Side-chain changes in a minibinder against leucine-responsive regulatory protein

The target is a leucine-responsive regulatory protein from Deferribacterales, possibly a single domain of it. Its binding site combines a helix, neighboring strands and loops, mixing nonpolar surface with charged and hydrogen-bonding groups.

Target sequence: MALDSIDVQILNMLIENGRISYTDIAKEVGMKPPSVIDRIKKMESDGIIYDYTARVDYRKMGFDMVAFVGIVMDNPVYIDDFENIFKNVDEDIVECYHVTGDFTLLLKVITKNTNTLAGIIRKLRELPGVASTNTILVFSTMVNRVHKI

Starting binder, 65 residues: SNEENSTIASEAFAKIFDAAPEIEDDIFDRAIDLREKVRKNGGSKEAFDEAFDYVDENGLEKFVQ

Predicted structure:
Amino acid sequence: MALDSIDVQILNMLIENGRISYTDIAKEVGMKPPSVIDRIKKMESDGIIYDYTARVDYRKMGFDMVAFVGIVMDNPVYIDDFENIFKNVDEDIVECYHVTGDFTLLLKVITKNTNTLAGIIRKLRELPGVASTNTILVFSTMVNRVHKI
Amino acid sequence: SNEENSTIASEAFAKIFDAAPEIEDDIFDRAIDLREKVRKNGGSKEAFDEAFDYVDENGLEKFVQ
Repeated sequence: MALDSIDVQILNMLIENGRISYTDIAKEVGMKPPSVIDRIKKMESDGIIYDYTARVDYRKMGFDMVAFVGIVMDNPVYIDDFENIFKNVDEDIVECYHVTGDFTLLLKVITKNTNTLAGIIRKLRELPGVASTNTILVFSTMVNRVHKI
Repeated sequence: SNEENSTIASEAFAKIFDAAPEIEDDIFDRAIDLREKVRKNGGSKEAFDEAFDYVDENGLEKFVQ
């Protein structure tokens, strides 16, 4: 399954504005709207486009704390179990990565305040196989952009 | 400055979060509440001094270096 340069242009327009109309896309790429619609629907059905979401300023919604939490596991056998476990620890854990280096897992947490962060870290340290945590507080997000294709 | 106080408190309390199993729960919970006060007050000297007096009075300075 191969995308051509027009497909990539359409994707980048959708990445910048998920509410852009098919008519505006069609004008920009020099195509008729039905042809744009067909290309987009194919990318959706092929799973290239998974989802359309809103980007939210979480601080304006009262989520004042951002942290990365490194997890050291003392038994790597537990890693596959932990995918499901992390989904259920707390909704404020928004990303979880299996990484190289000094940590086994790296979590991104977006949470309301210091008390909720402390609660999440306590829950994580109580999980079986977790040897230690390392908390890195984010002072500010200097760049947060969507990756263009 | 208030910004410096906020940075210092953030760095210190990251270490306190990770030391939680070694800290008595009531001492830990109060320290976290005082850290939240620093954050809410933008690193004001009054909130900062209260939080770090509590850290010193309760032997938490060993975690924050």

Every structure and binding change here is computed rather than measured, reflecting how a structure prediction model judges each variant's interface.

The binder's first helix runs past target Phe139, the strand from Thr133 to Leu137, and Arg125. Its second follows the target helix from Thr114 to Arg122 and reaches target Asp64. Each candidate is built on and compared with the baseline, the best design so far.

The first candidate, E11A/F28W, sharply reduces predicted binding. Binder Glu11, in helix 1, has no steady target contact, while Phe28, in helix 2, rests against target Ala118 and Arg122. Tryptophan may be too bulky there, but the variant cannot be placed reliably, so its contacts are unknown. The start remains the baseline.

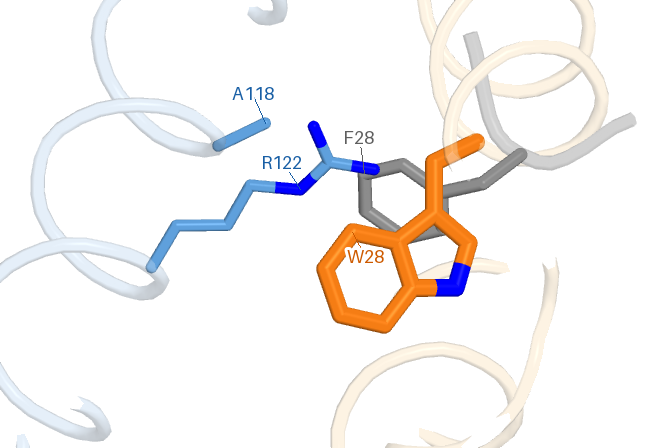
F28W is overlaid on the baseline pose near target Ala118 and Arg122, with the old side chain gray, the new one orange and target residues blue. Each close-up shows one of several predicted models, with close polar atoms joined by dashes; the text counts only contacts that most of the models share.

With S10M/F48Y, predicted affinity falls steeply. Binder Ser10, in helix 1, touches target Phe139, whereas binder Phe48, in helix 3, makes no steady contact. Methionine adds nonpolar reach and tyrosine adds a hydroxyl, but without a dependable pose the loss is unexplained. Neither change is kept.

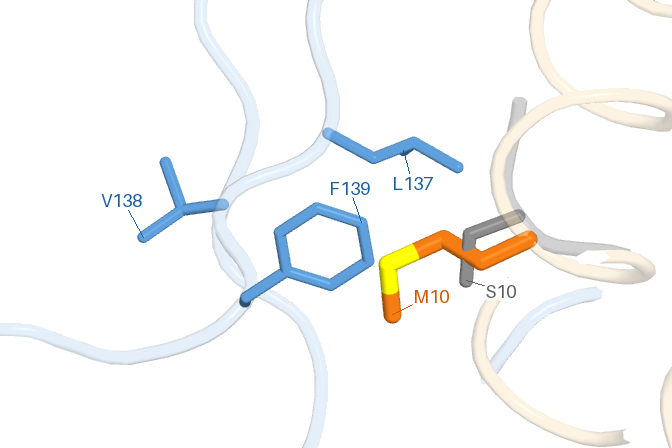
S10M is shown with target Leu137, Val138 and Phe139.

D29N/D33E leaves predicted binding essentially unchanged. In helix 2, binder Asp29 forms a salt bridge with target Arg122, and binder Asp33 hydrogen-bonds to target Asn115. The neutral asparagine and longer glutamate only graze those partners, and binder Phe17 loses contact with target Thr135. These interactions therefore seem dispensable here, but the baseline stays.

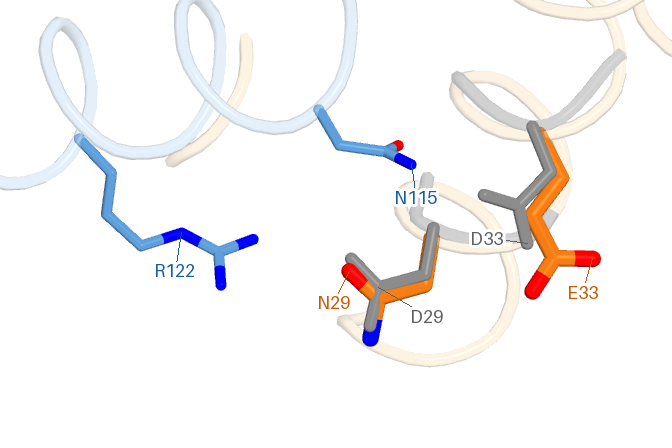
D29N/D33E is shown with target Asn115 and Arg122.

A14I/R39M is computed to be highly unfavorable and is dropped. Binder Ala14 sits against target Thr135, and binder Arg39 meets target Met65 while pairing with Asp64. The new pose is uncertain, but isoleucine could crowd the strand, and methionine cannot form the salt bridge.

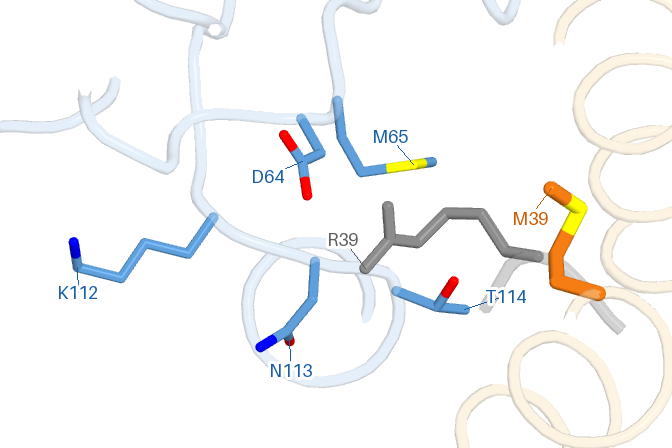
R39M is overlaid on the baseline pose near target Asp64, Met65 and Asn113.

D25V/F28D comes out far behind in the prediction. Binder Asp25 normally pairs with target Arg122, beside the binder's Phe28 ring. Valine removes that charge, while aspartate would put a new one against nonpolar target Ala118. No reliable complex emerges, and the baseline holds.

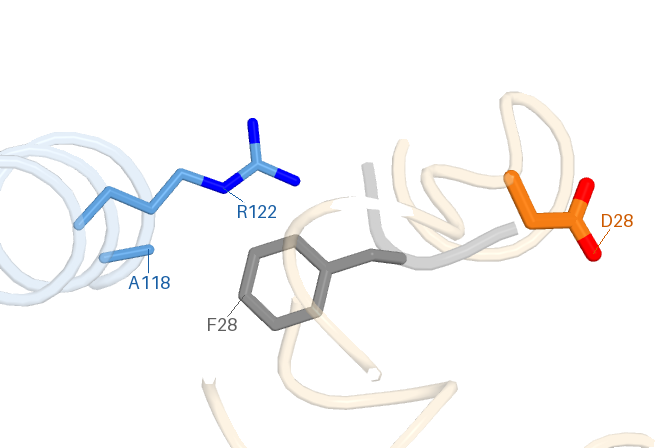
F28D is overlaid on the baseline pose near target Ala118 and Arg122.

S10M/E11S is predicted to weaken binding greatly and is set aside. Of these binder positions, only Ser10 steadily touches the target, at Phe139. Serine favors helices less than glutamate does, so helix 1 might suffer, though there are no trustworthy new contacts to explain the result.

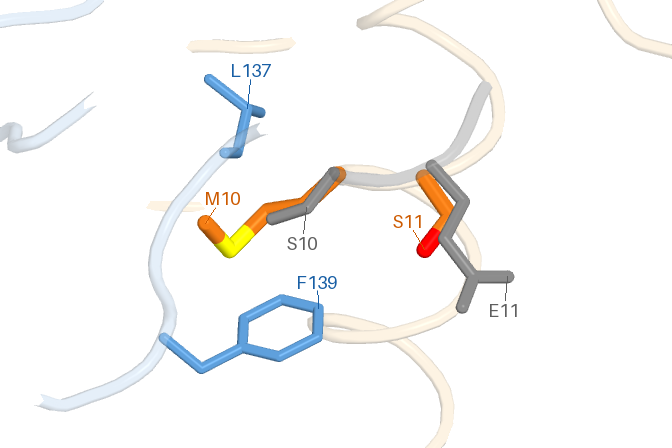
S10M/E11S is shown with target Leu137 and Phe139.

For F28Y/D33G, predicted binding is much reduced, and neither change is retained. Tyrosine adds a hydroxyl to the ring facing target Ala118 and Arg122. Glycine gives up the hydrogen bond to target Asn115 and may loosen binder helix 2. With the pose unresolved, either could be responsible.

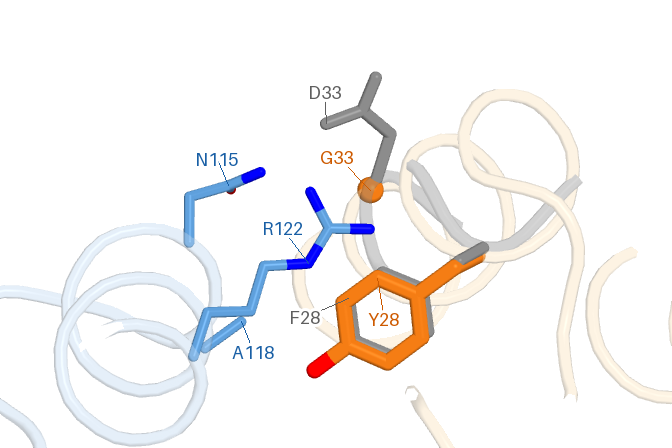
F28Y/D33G is overlaid on the baseline pose near target Asn115, Ala118 and Arg122.

P21T/F28N brings a large fall in predicted affinity. Binder Pro21, in helix 1, leans on target Arg125, and binder Phe28 covers target Ala118. Both replacements are more polar and plausibly cover these surfaces less well, although their placement is uncertain. The baseline is unchanged.

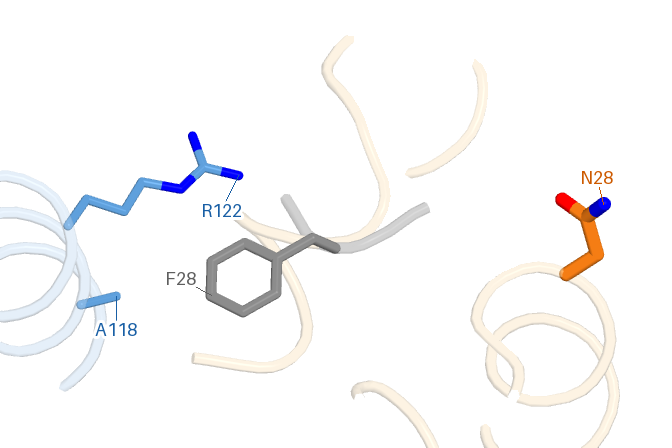
F28N is overlaid on the baseline pose near target Ala118 and Arg122.

T7A/S10L is computed to be strongly unfavorable and is discarded. Binder Thr7 and Ser10 both meet target Phe139. Alanine offers that ring less surface, and branched leucine may fit awkwardly beside it, but there is no credible pose to confirm either idea.

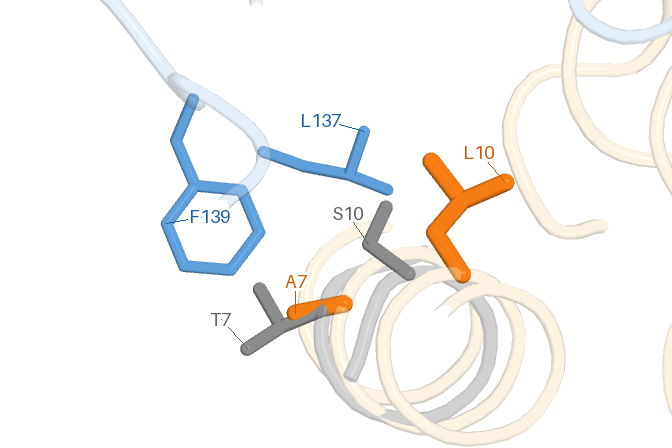
T7A/S10L is overlaid on the baseline pose near target Leu137 and Phe139.

S10M/R35L lands far behind the baseline in the prediction and is not adopted. The original binder residues touch target Phe139 and Thr114, respectively. Both replacements are nonpolar, yet the variant finds no convincing placement, suggesting that added hydrophobicity alone is not enough.

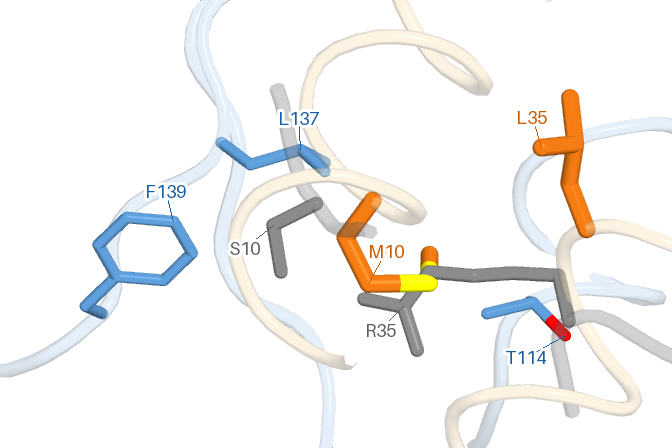
S10M/R35L is shown with target Thr114, Leu137 and Phe139.

Under F28T/I32H, predicted affinity drops heavily. Binder Phe28 and Ile32 form a nonpolar patch on helix 2, with Ile32 against target Thr114, Asn115 and Ala118. A small threonine and a polar histidine probably disrupt that patch, though their contacts cannot be assigned. Both changes are dropped.

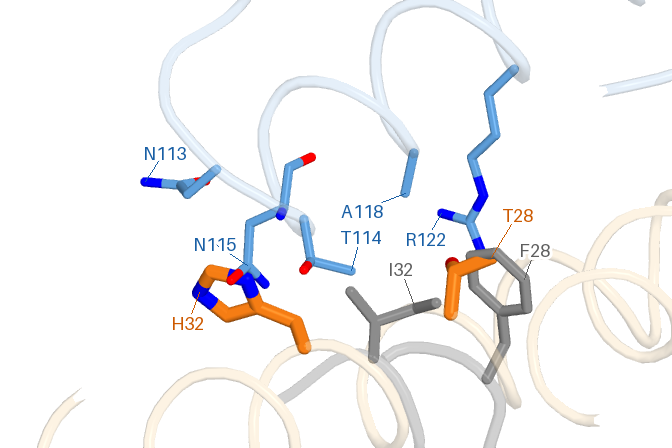
F28T/I32H is overlaid on the baseline pose near target Thr114, Asn115, Ala118 and Arg122.

D18T/R39H greatly reduces predicted binding, so the baseline stands. Binder Asp18, in helix 1, hydrogen-bonds to target Thr133 and to both the side chain and backbone of Thr135. The variant's pose is unclear, but threonine is unlikely to reproduce this network, and the mostly neutral histidine is a poor partner for target Asp64.

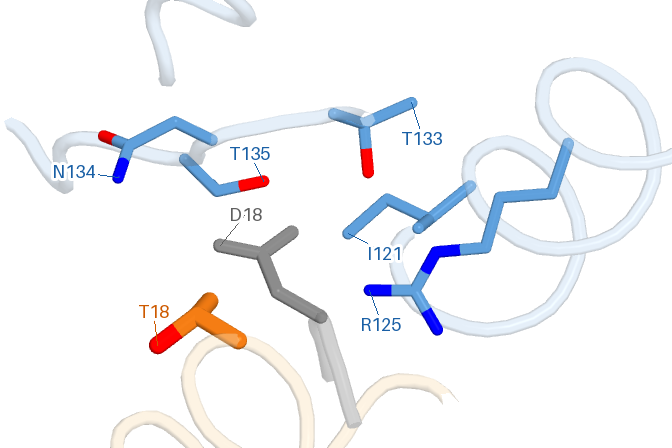
D18T is shown with target Arg125, Thr133, Asn134 and Thr135.

R35K/R39N is predicted to weaken binding severely and is not kept. Lysine preserves the positive charge beside target Thr114, whereas asparagine is short and cannot form a salt bridge with target Asp64. That lost pairing is a plausible cause, although it is not isolated and no dependable pose is available.

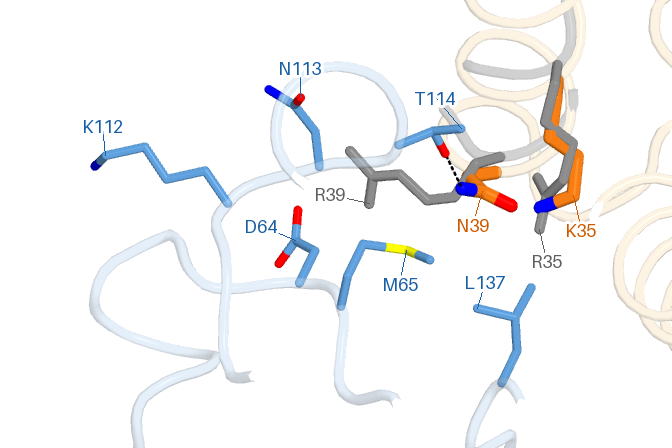
R35K/R39N is shown with target Asp64, Met65 and Thr114.

With D18I/R39Y, the computed effect is very unfavorable. Isoleucine's side chain cannot hydrogen-bond to target Thr133 or Thr135, and tyrosine offers target Asp64 no positive charge. Either loss could explain why no reliable complex is modelled. The start is still the baseline.

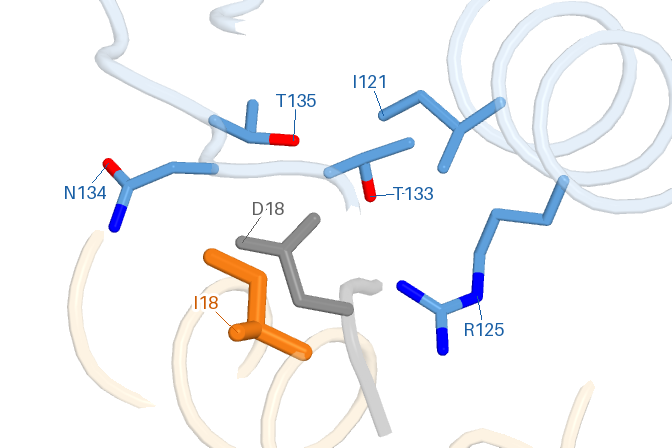
D18I is overlaid on the baseline pose near target Arg125, Thr133, Asn134 and Thr135.

With T7R/S10M, predicted affinity rises, and this candidate becomes the baseline. Binder Arg7 keeps the contact with target Phe139, while binder Met10 reaches target Leu137 as well as Phe139. Binder Ala14 also gains target Leu137, although binder Phe17 and Phe28 lose contact with target Thr135 and Arg122, respectively. Flexible methionine seems suited to this nonpolar patch, but S10M fares badly alongside F48Y, E11S or R35L, so the credit belongs to the pair.

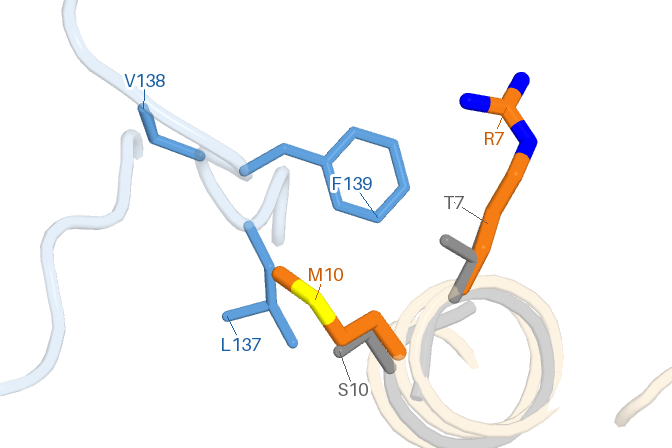
T7R/S10M is shown with target Leu137, Val138 and Phe139.

S6Y/F17A comes out far behind this baseline in the prediction and is discarded. Binder Ser6 has no steady contact, but Phe17, also in helix 1, lies against target Thr114, Leu117, Ala118, Ile121 and Leu137, with a backbone hydrogen bond to Arg125. The changes remove a central ring and add a peripheral one, and the uncertain pose leaves their effects unresolved.

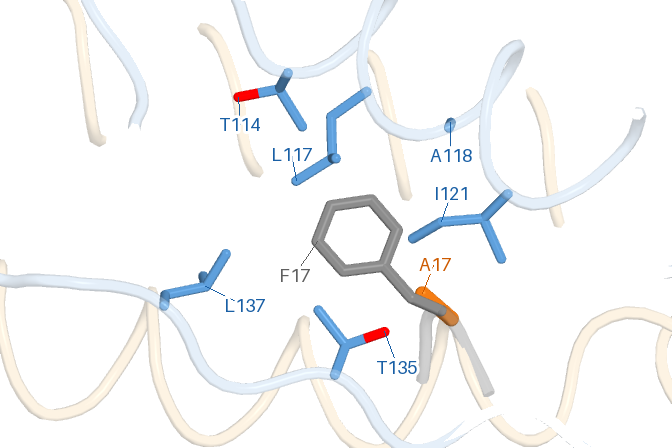
F17A is overlaid on the baseline pose near target Leu117, Ala118, Ile121 and Leu137.

F17A/R35F greatly improves predicted binding, and both changes join the baseline. Binder Ala17 gives up the ring's broad contact and only brushes target Ile121, while binder Phe35 has less contact with target Thr114 than arginine has. The gains lie elsewhere: binder Phe13 now meets target Thr114 and Leu117, and binder Met10 also reaches Thr114. Binder Glu36 loses its packing against target Thr114, as does binder Arg39 against target Met65 and Asn113.

Removing the ring may let helix 1 settle so that binder Phe13 takes over part of the same surface. However, F17A has the opposite outcome with S6Y, so either that tyrosine interferes or the gain depends on R35F.

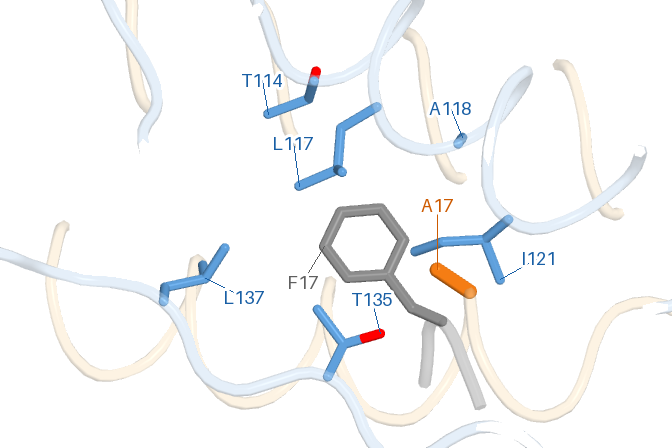
F17A is shown with target Thr114, Leu117, Ala118, Ile121 and Leu137.

A17Y/E36L sharply lowers predicted affinity, and the baseline is retained. Tyrosine restores bulk near target Ile121, where it may now compete with binder Phe13. Binder Glu36 touches target Asn113 and hydrogen-bonds to the side chain and backbone of target Thr114, bonds that leucine's side chain cannot make. Without a reliable pose, both explanations remain tentative.

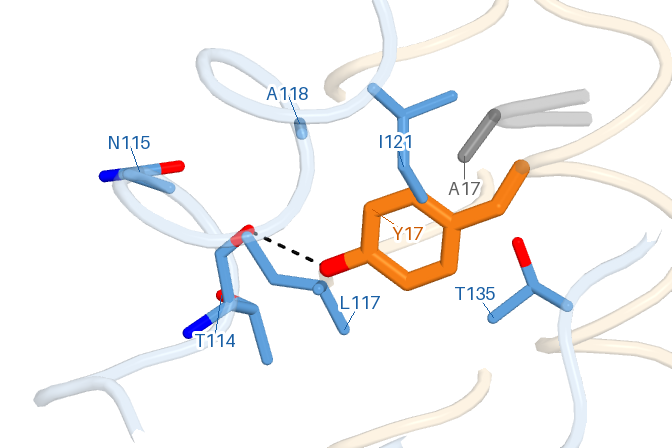
A17Y is shown with target Thr114, Leu117, Ala118 and Ile121.

The best design overall carries T7R/S10M/F17A/R35F. Its predicted binding is far better than that of the start, and its interface is modelled with confidence.

Final binder: SNEENSRIAMEAFAKIADAAPEIEDDIFDRAIDLFEKVRKNGGSKEAFDEAFDYVDENGLEKFVQ

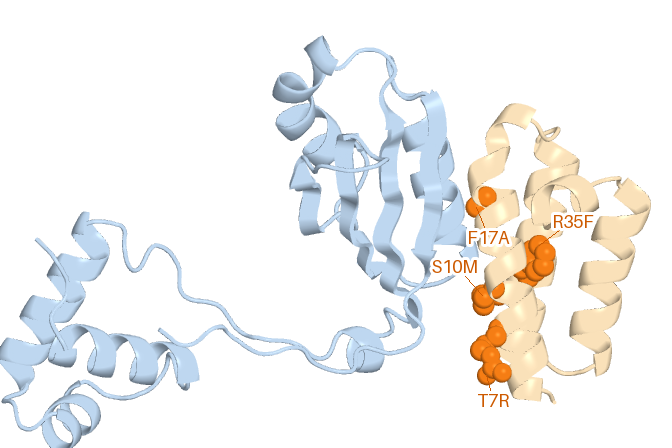
The final complex is shown with the target pale blue, the binder pale orange and the T7R/S10M/F17A/R35F side chains as orange spheres.

The predictions favor a binder that covers this target's nonpolar surface with side chains of matched size. On helix 1, that means flexible Met10 against target Leu137 and Phe139, accompanied by Arg7, with aromatic Phe13 against target Leu117 and small Ala14 beside the strand. Small Ala17 is favored together with Phe35, though neither makes much contact. On helix 2, binder Phe28 and Ile32 supply nonpolar cover around target Ala118.

Around this core, the predictions favor keeping binder Asp18 for hydrogen bonds to target Thr133 and Thr135, binder Glu36 for target Thr114, and positively charged binder Arg39 for target Asp64. Binder positions 29 and 33 appear to tolerate conservative changes. The predictions disfavor replacing binder Phe28, making position 32 polar, enlarging position 14, returning a large ring to position 17, or removing the charged groups at 18, 36 and 39. Each of these preferences comes from paired changes, so it may depend on the accompanying side chains.